Researcher: The target is a DUF4224 domain-containing protein from Thiomicrorhabdus sp.

Target sequence: MEGLISFALLKKWLGYENKAAVVRWLNDKGISYEIGRNGEPITTKEAINKRLLGEQADEQEFEFEM

Starting nanobody, numbered sequentially along the chain: QVQLVESGGALVQPGGSLRLSCAASGFTLNRYVVRWYRQAPGKEREWVAGMILVLNESSYEDSVKGRFTISRDDARNTVYLQMNSLKPEDTAVYYCNVDRRRDYWGQGTQVTVSS

Predicted structure:
Amino acid sequence: MEGLISFALLKKWLGYENKAAVVRWLNDKGISYEIGRNGEPITTKEAINKRLLGEQADEQEFEFEM
Amino acid sequence: QVQLVESGGALVQPGGSLRLSCAASGFTLNRYVVRWYRQAPGKEREWVAGMILVLNESSYEDSVKGRFTISRDDARNTVYLQMNSLKPEDTAVYYCNVDRRRDYWGQGTQVTVSS
């Protein structure tokens, strides 16, 4: 599907061996993702671009409403 | 040995153009996110543009859109920032940052836009 980024691509891109490492990376970067029926993470170009291309303002919650 | 070297900074007149280079050695850029930042005297470093090489996705800070363009040359392991229609407010040290699992920074190249 256009815009979907698979676990296989993430593994190849990042050079990690397993799901846990890829998920940790996604969490460390603040990238939104879903877990598919086979337990594999999947994300989108939009989610990746939002976090990796832009100002360093991925804070969420100064406002804490909160 | 991982190294990033920016080059291409110079003194130019307003309206002029420059092409900055970010060349990597010791690793291959094509799986990295490459970002350009700039820092003017007395100001905080600010993001200018970036490209996720594996996805061929790029984005630009609003004040440079339409004037700056990122491009890549995989054979030379280099990313470029083409800067057109330069303005005095573009004066800064420009830094290349690369990121995948961890990030690396270059030393910076000075761009000065002045009459």

All structures and outcomes here are model predictions, with no experimental test behind them.

The first mutant is I52L+L55F+R101N. In CDR2, Ile52 rests against the target's Trp13, Asn49, Leu52 and Leu53, and Leu55 against its Ile48. Arg101 in CDR3 lies on target Tyr16. What happens?

Modeller: It is predicted to bind far worse than the baseline, our starting design. No reliable binding mode emerges, so there are no new contacts to interpret.

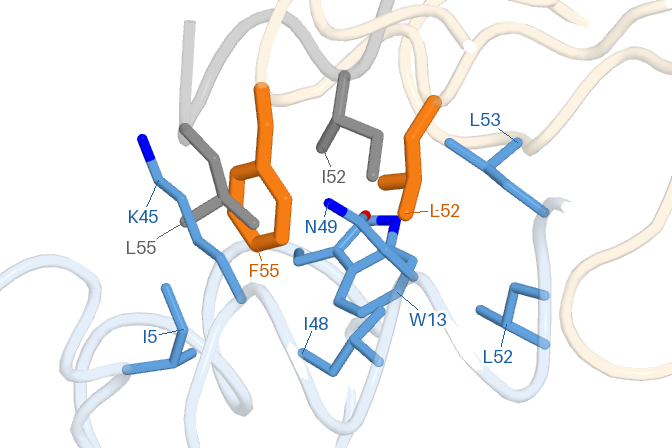
I52L and L55F near target Trp13, Ile48 and Leu52, with old side chains gray, new ones orange and target residues blue. Dashes in these pictures mark polar contacts in a single prediction; the text follows the consensus of the predictions, so the two can differ.

Researcher: And I52N+R100V+R101V? Arg100 in CDR3 lies against the target's Trp13 and Leu14 and hydrogen-bonds to their backbones, while its own backbone bonds to target Trp25.

Modeller: The modelled interaction gets much weaker, with no dependable placement. A polar asparagine may suit the largely hydrophobic patch poorly, but both shortened CDR3 side chains are also suspects.

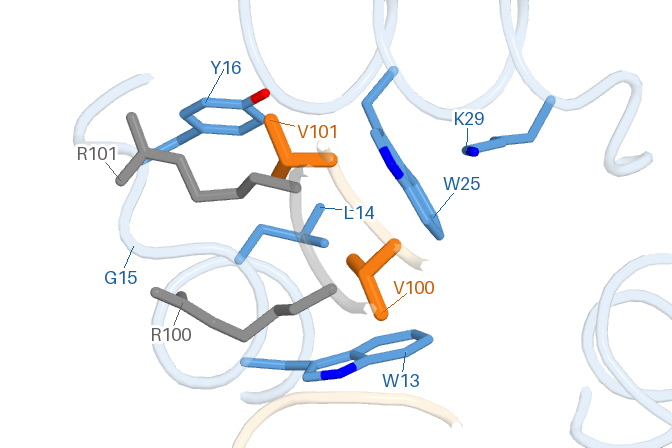
R100V and R101V with target Trp13, Leu14, Tyr16 and Trp25.

Researcher: What about G50V+V54Y+R100V? In CDR2, Gly50 only grazes target Leu53, and Val54 leans on target Trp13.

Modeller: Predicted binding is far worse, and the complex is uncertain. Extra bulk could crowd CDR2, though that cannot be separated from the loss of Arg100.

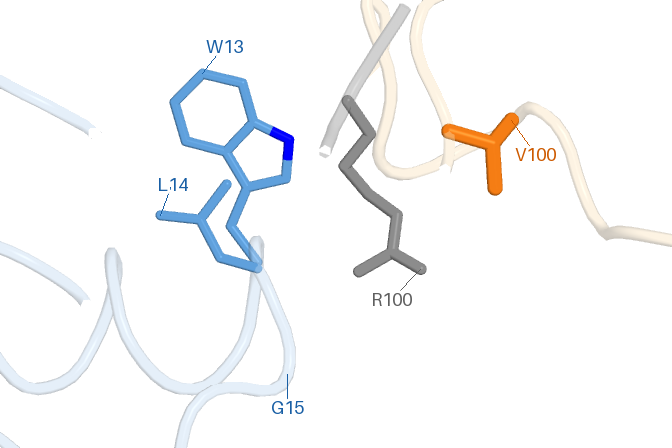
R100V overlaid on the baseline pose, by target Trp13, Leu14 and Gly15.

Researcher: V33T+I52L+L55F repeats the earlier CDR2 pair and changes Val33 in CDR1, which touches target Leu52.

Modeller: The modelled interaction weakens sharply, without a settled pose. The recurring pair looks suspect, although threonine also brings a hydroxyl to a nonpolar contact.

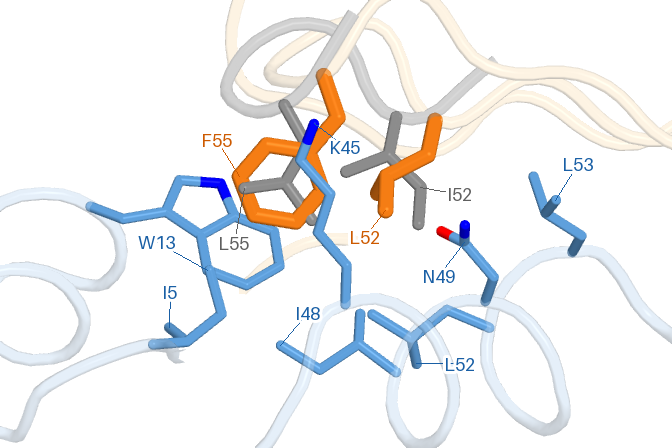
I52L and L55F among target Trp13, Ile48, Leu52 and Leu53.

Researcher: How does V33T+G50N+V54I fare, changing the neighbours of target Leu52, Leu53 and Trp13?

Modeller: It is predicted to bind much worse, and its position is unreliable. Added polarity near the target's leucines is one possible cause.

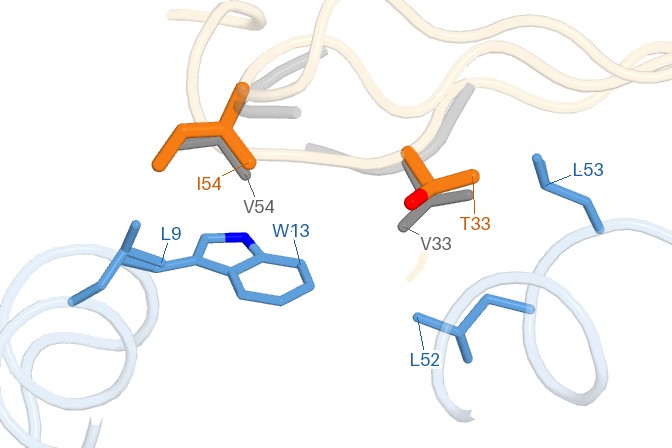
V54I and V33T overlaid on the baseline pose, with target Trp13, Leu52 and Leu53.

Researcher: Take R31N+I52Y+E57L. Arg31 in CDR1 hydrogen-bonds to target Lys12's backbone and both touches and bonds to target Trp13. Glu57 in CDR2 makes a salt bridge with target Lys45 and a hydrogen bond with target Asn49.

Modeller: The modelled interaction is far weaker, with no trustworthy arrangement. Lost polar contacts or an oversized tyrosine could each be responsible.

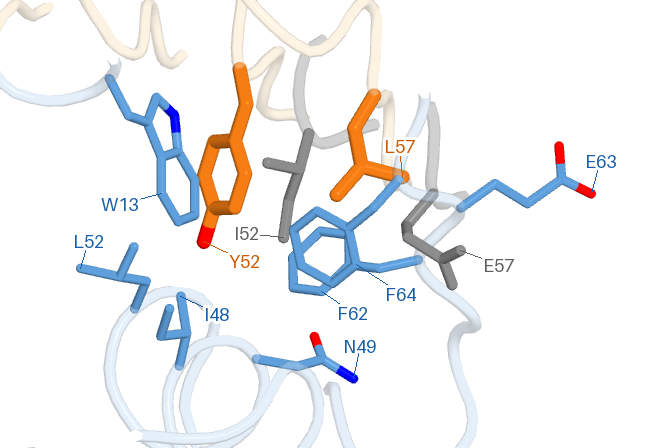
I52Y and E57L with target Trp13, Ile48, Asn49 and Leu52.

Researcher: What does L55W do alone, where leucine touches only target Ile48?

Modeller: Predicted binding stays about level, so the baseline stands. The tryptophan spreads across the target's Ile5, Trp13, Lys45 and Ile48 and hydrogen-bonds to its Asn49. However, binder Ile52 loses contact with Trp13, and Glu57 loses its salt bridge and hydrogen bond. Gains and losses may cancel.

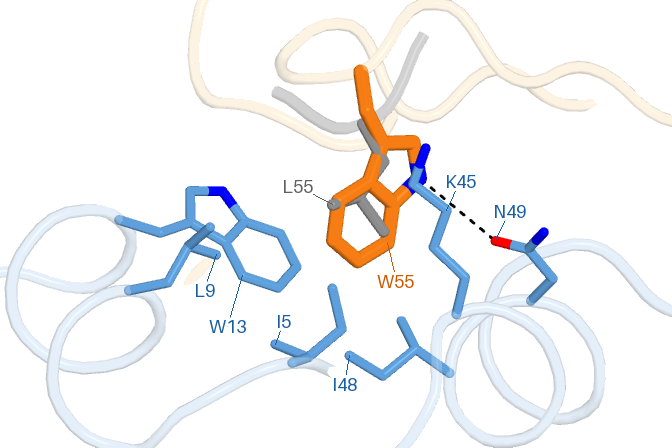
L55W with target Ile5, Trp13, Lys45, Ile48 and Asn49.

Researcher: Next is E57L+D99R+R101S. Asp99 in CDR3 forms a salt bridge with target Lys29.

Modeller: This mutant is predicted to bind far worse and has no convincing pose. Both acidic partners of the target's lysines are gone, and the new arginine might repel Lys29.

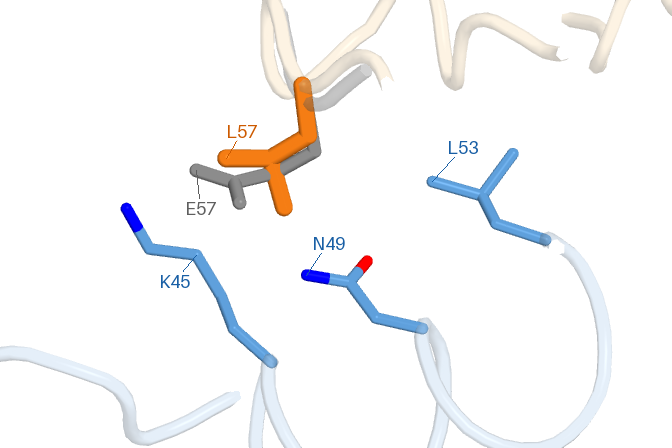
E57L overlaid on the baseline pose, near target Lys45, Asn49 and Leu53.

Researcher: And V54T by itself, against target Trp13?

Modeller: The modelled interaction gets much weaker, and the nanobody cannot be placed reliably. Threonine resembles valine in shape, so the hydroxyl may be poorly accommodated here, but the contacts don't explain so large a drop.

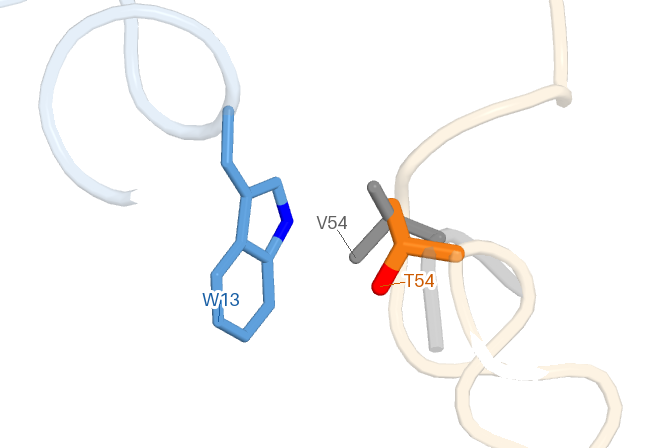
V54T overlaid on the baseline pose, beside target Trp13.

Researcher: What of R31D+I52Y+R100L? All three original residues touch target Trp13.

Modeller: Predicted binding falls steeply, leaving the geometry uncertain. Aspartate cannot donate hydrogen bonds to backbone carbonyls as arginine does, and tyrosine may not fit, but neither is tested alone.

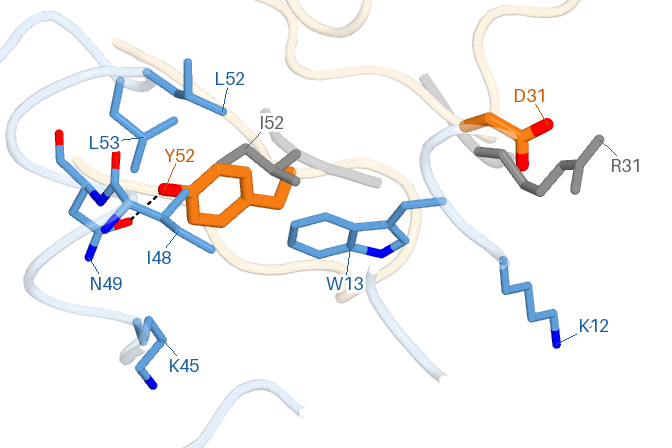
I52Y and R31D with target Lys12, Trp13, Asn49 and Leu52.

Researcher: V33I+S58A+D99S alters the partners of target Leu52 and Lys29, plus Ser58 in CDR2, which just brushes target Leu53.

Modeller: It is predicted to bind much worse, with no clear binding mode. The first two replacements are chemically mild, so I suspect the missing salt bridge.

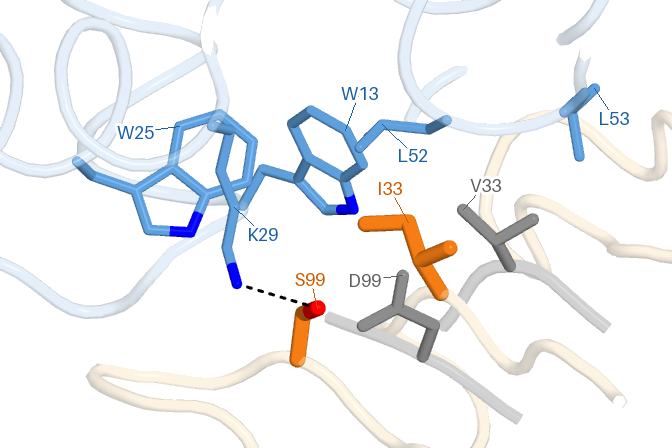
V33I and D99S with target Lys29, Leu52 and Leu53.

Researcher: How about just R100L, at the target's Trp13 and Leu14?

Modeller: The modelled interaction is essentially unchanged, and the baseline stays. Leucine keeps both packing contacts, and its backbone bonds to the target's Trp25 and Lys29. The arginine's side-chain hydrogen bonds disappear, Arg31 shifts its bond from target Lys12's backbone to Trp13's, and Leu55 leaves target Ile48. Nonpolar packing seems to suffice at position 100.

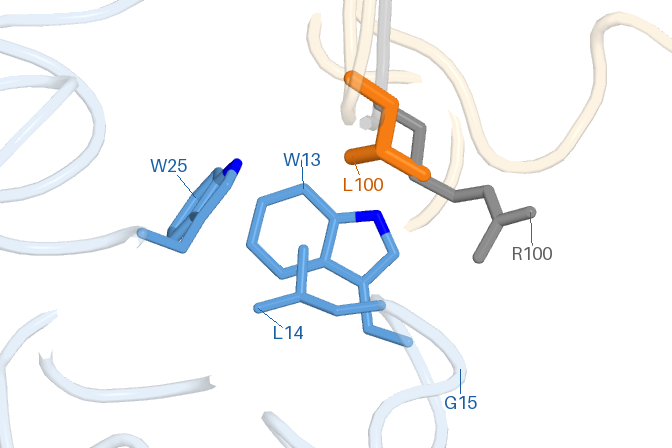
R100L with target Trp13, Leu14, Gly15 and Trp25.

Researcher: Then M51F+V54L+R100S? Met51 in CDR2 has only marginal contact with target Leu53, while the other two meet target Trp13.

Modeller: Far worse binding is predicted, without a credible pose. Serine may be too short to cover Trp13 and Leu14, or the CDR2 replacements may distort that loop.

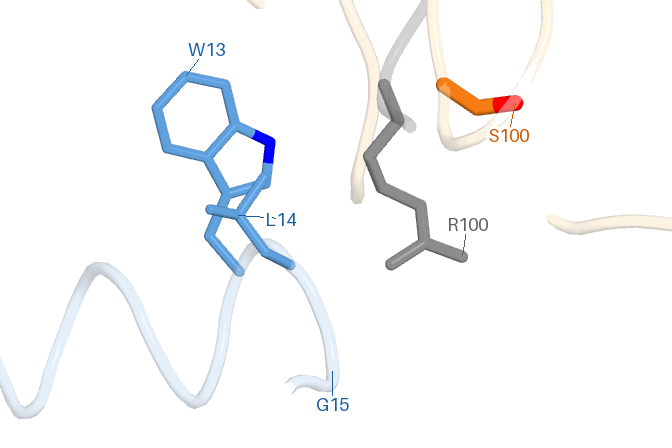
R100S overlaid on the baseline pose, near target Trp13, Leu14 and Gly15.

Researcher: What happens with L55V, beside target Ile48?

Modeller: The modelled interaction gets far weaker, and the placement becomes doubtful. Since leucine and tryptophan are both tolerated, valine may lack the reach, or its branching near the backbone may strain the loop.

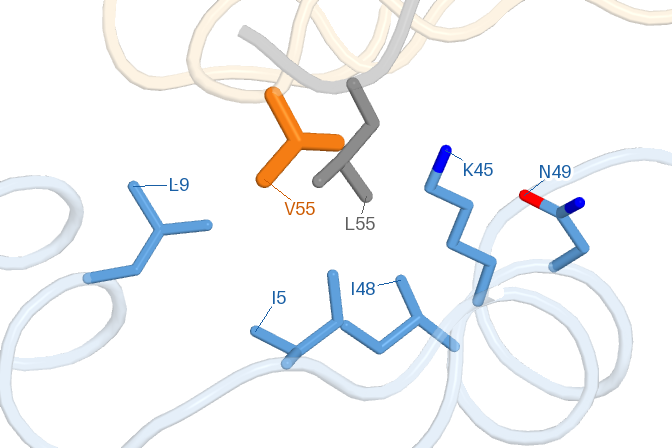
L55V with target Ile5, Lys45, Ile48 and Asn49.

Researcher: Consider V33Y+G50D+V54E, at the target's Leu52, Leu53 and Trp13.

Modeller: It is predicted to bind much worse, with no reliable complex. Placing two charges and a large ring against hydrophobic residues is plausibly costly.

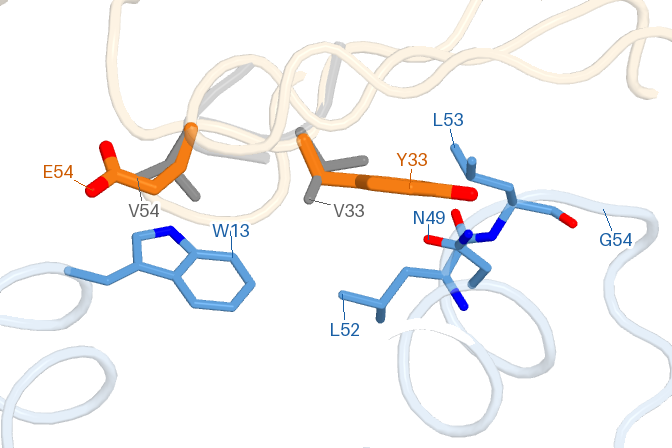
V33Y and V54E overlaid on the baseline pose, with target Trp13, Leu52 and Leu53.

Researcher: And D99S alone, changing the partner of target Lys29?

Modeller: The modelled interaction weakens greatly, and no pose is convincing. Serine cannot form the salt bridge, which suggests that this charge pair is an anchor. Its loss could also account for the earlier mutants lacking Asp99.

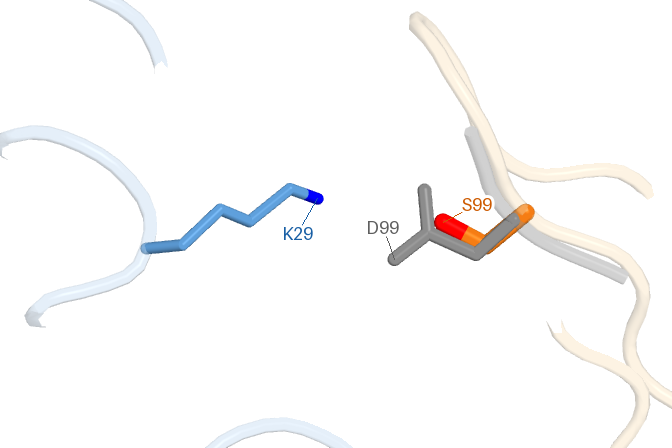
D99S overlaid on the baseline pose, beside target Lys29.

Researcher: What about L55W+S58T+R100L? The old residues meet the target at Ile48, faintly at Leu53, and around Trp13 and Leu14, respectively.

Modeller: This mutant is predicted to bind better and becomes the baseline, carrying all three replacements forward. Trp55 covers the target's Ile5, Trp13, Lys45 and Ile48. Leu100 keeps the packing on Trp13 and Leu14 and the backbone bond to Trp25, while Thr58 still only skims Leu53.

Elsewhere, Glu57 loses its salt bridge but gains contact with target Leu53, Ile52 leaves target Trp13, and Arg31 again shifts its bond to that tryptophan's backbone. Broader nonpolar coverage may help, but L55W and R100L are each neutral alone and S58T is never isolated, so the credit goes to the combination.

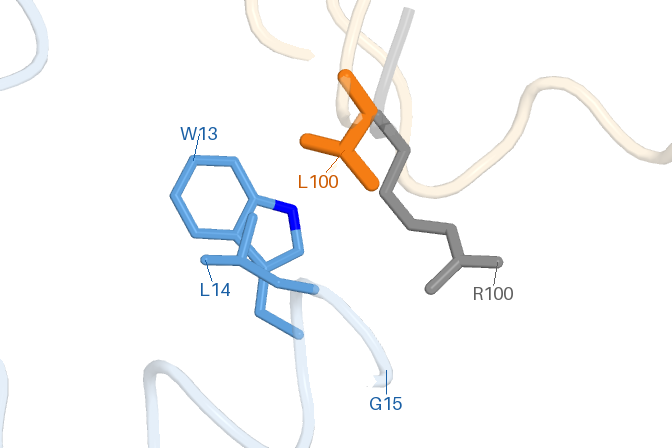
R100L beside target Trp13, Leu14 and Gly15.

Researcher: On that baseline, what does V54S do? The valine still sits against target Trp13.

Modeller: The modelled interaction gets stronger, and the replacement is kept. Serine stays in contact with Trp13 and adds a hydrogen bond to it. A hydroxyl alone cannot be the explanation, given the V54T result. Serine's smaller size may allow better geometry, or the new baseline, with Trp55 next door, may make the difference.

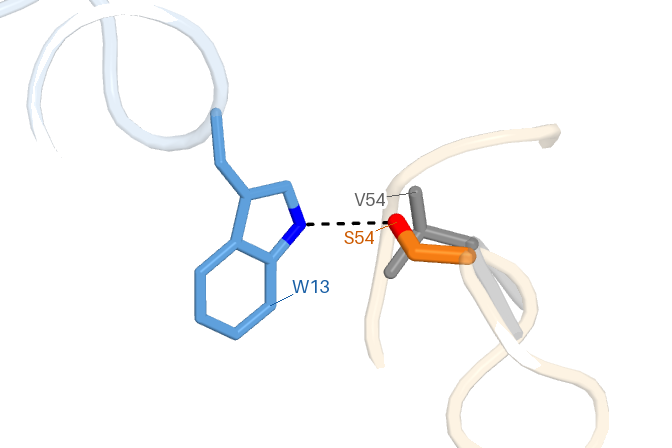
V54S beside target Trp13.

Researcher: Which design is best overall?

Modeller: The one carrying V54S+L55W+S58T+R100L. It is predicted to bind far better than the start, although its modelled interface is only moderately certain.

Final sequence: QVQLVESGGALVQPGGSLRLSCAASGFTLNRYVVRWYRQAPGKEREWVAGMILSWNETSYEDSVKGRFTISRDDARNTVYLQMNSLKPEDTAVYYCNVDLRRDYWGQGTQVTVSS

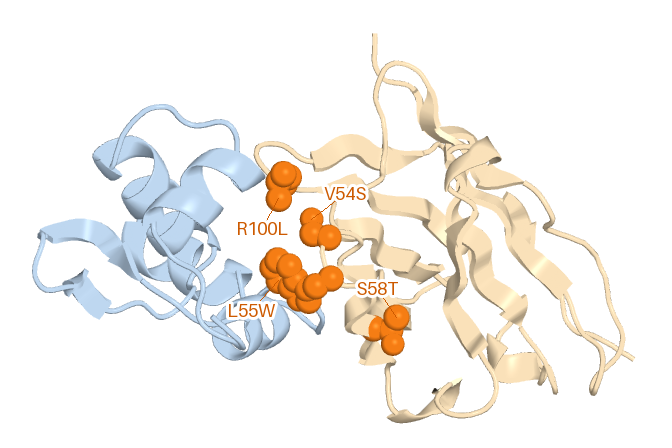
The final complex, with the target pale blue, the binder pale orange and side chains that differ from the start as orange spheres.

Researcher: So what does this target want from a binder?

Modeller: The predictions favor surrounding the target's Trp13, with hydrogen bonds from binder Arg31 and a small Ser54, and packing from Trp55 and Leu100. Position 55 suits a long or large hydrophobic side chain reaching target Ile48. Position 100 accepts arginine or leucine, both able to cover target Leu14.

The target's Leu52 and Leu53 are met by compact nonpolar residues, Val33 and Ile52, supported by framework Trp47 and a hydrogen bond from Arg35 to Leu52's backbone. Binder Glu57 and Trp55 bond to target Asn49, and Arg101 rests on target Tyr16. Most of these positions are never changed alone, so their preferences are less certain.

The predictions also favor keeping acidic Asp99 opposite target Lys29, whereas the salt bridge to target Lys45 appears dispensable. They argue against serine at 99, valine at 55 and, at least in the starting design, threonine at 54, and more tentatively against added bulk or polarity at 33, 50 and 52.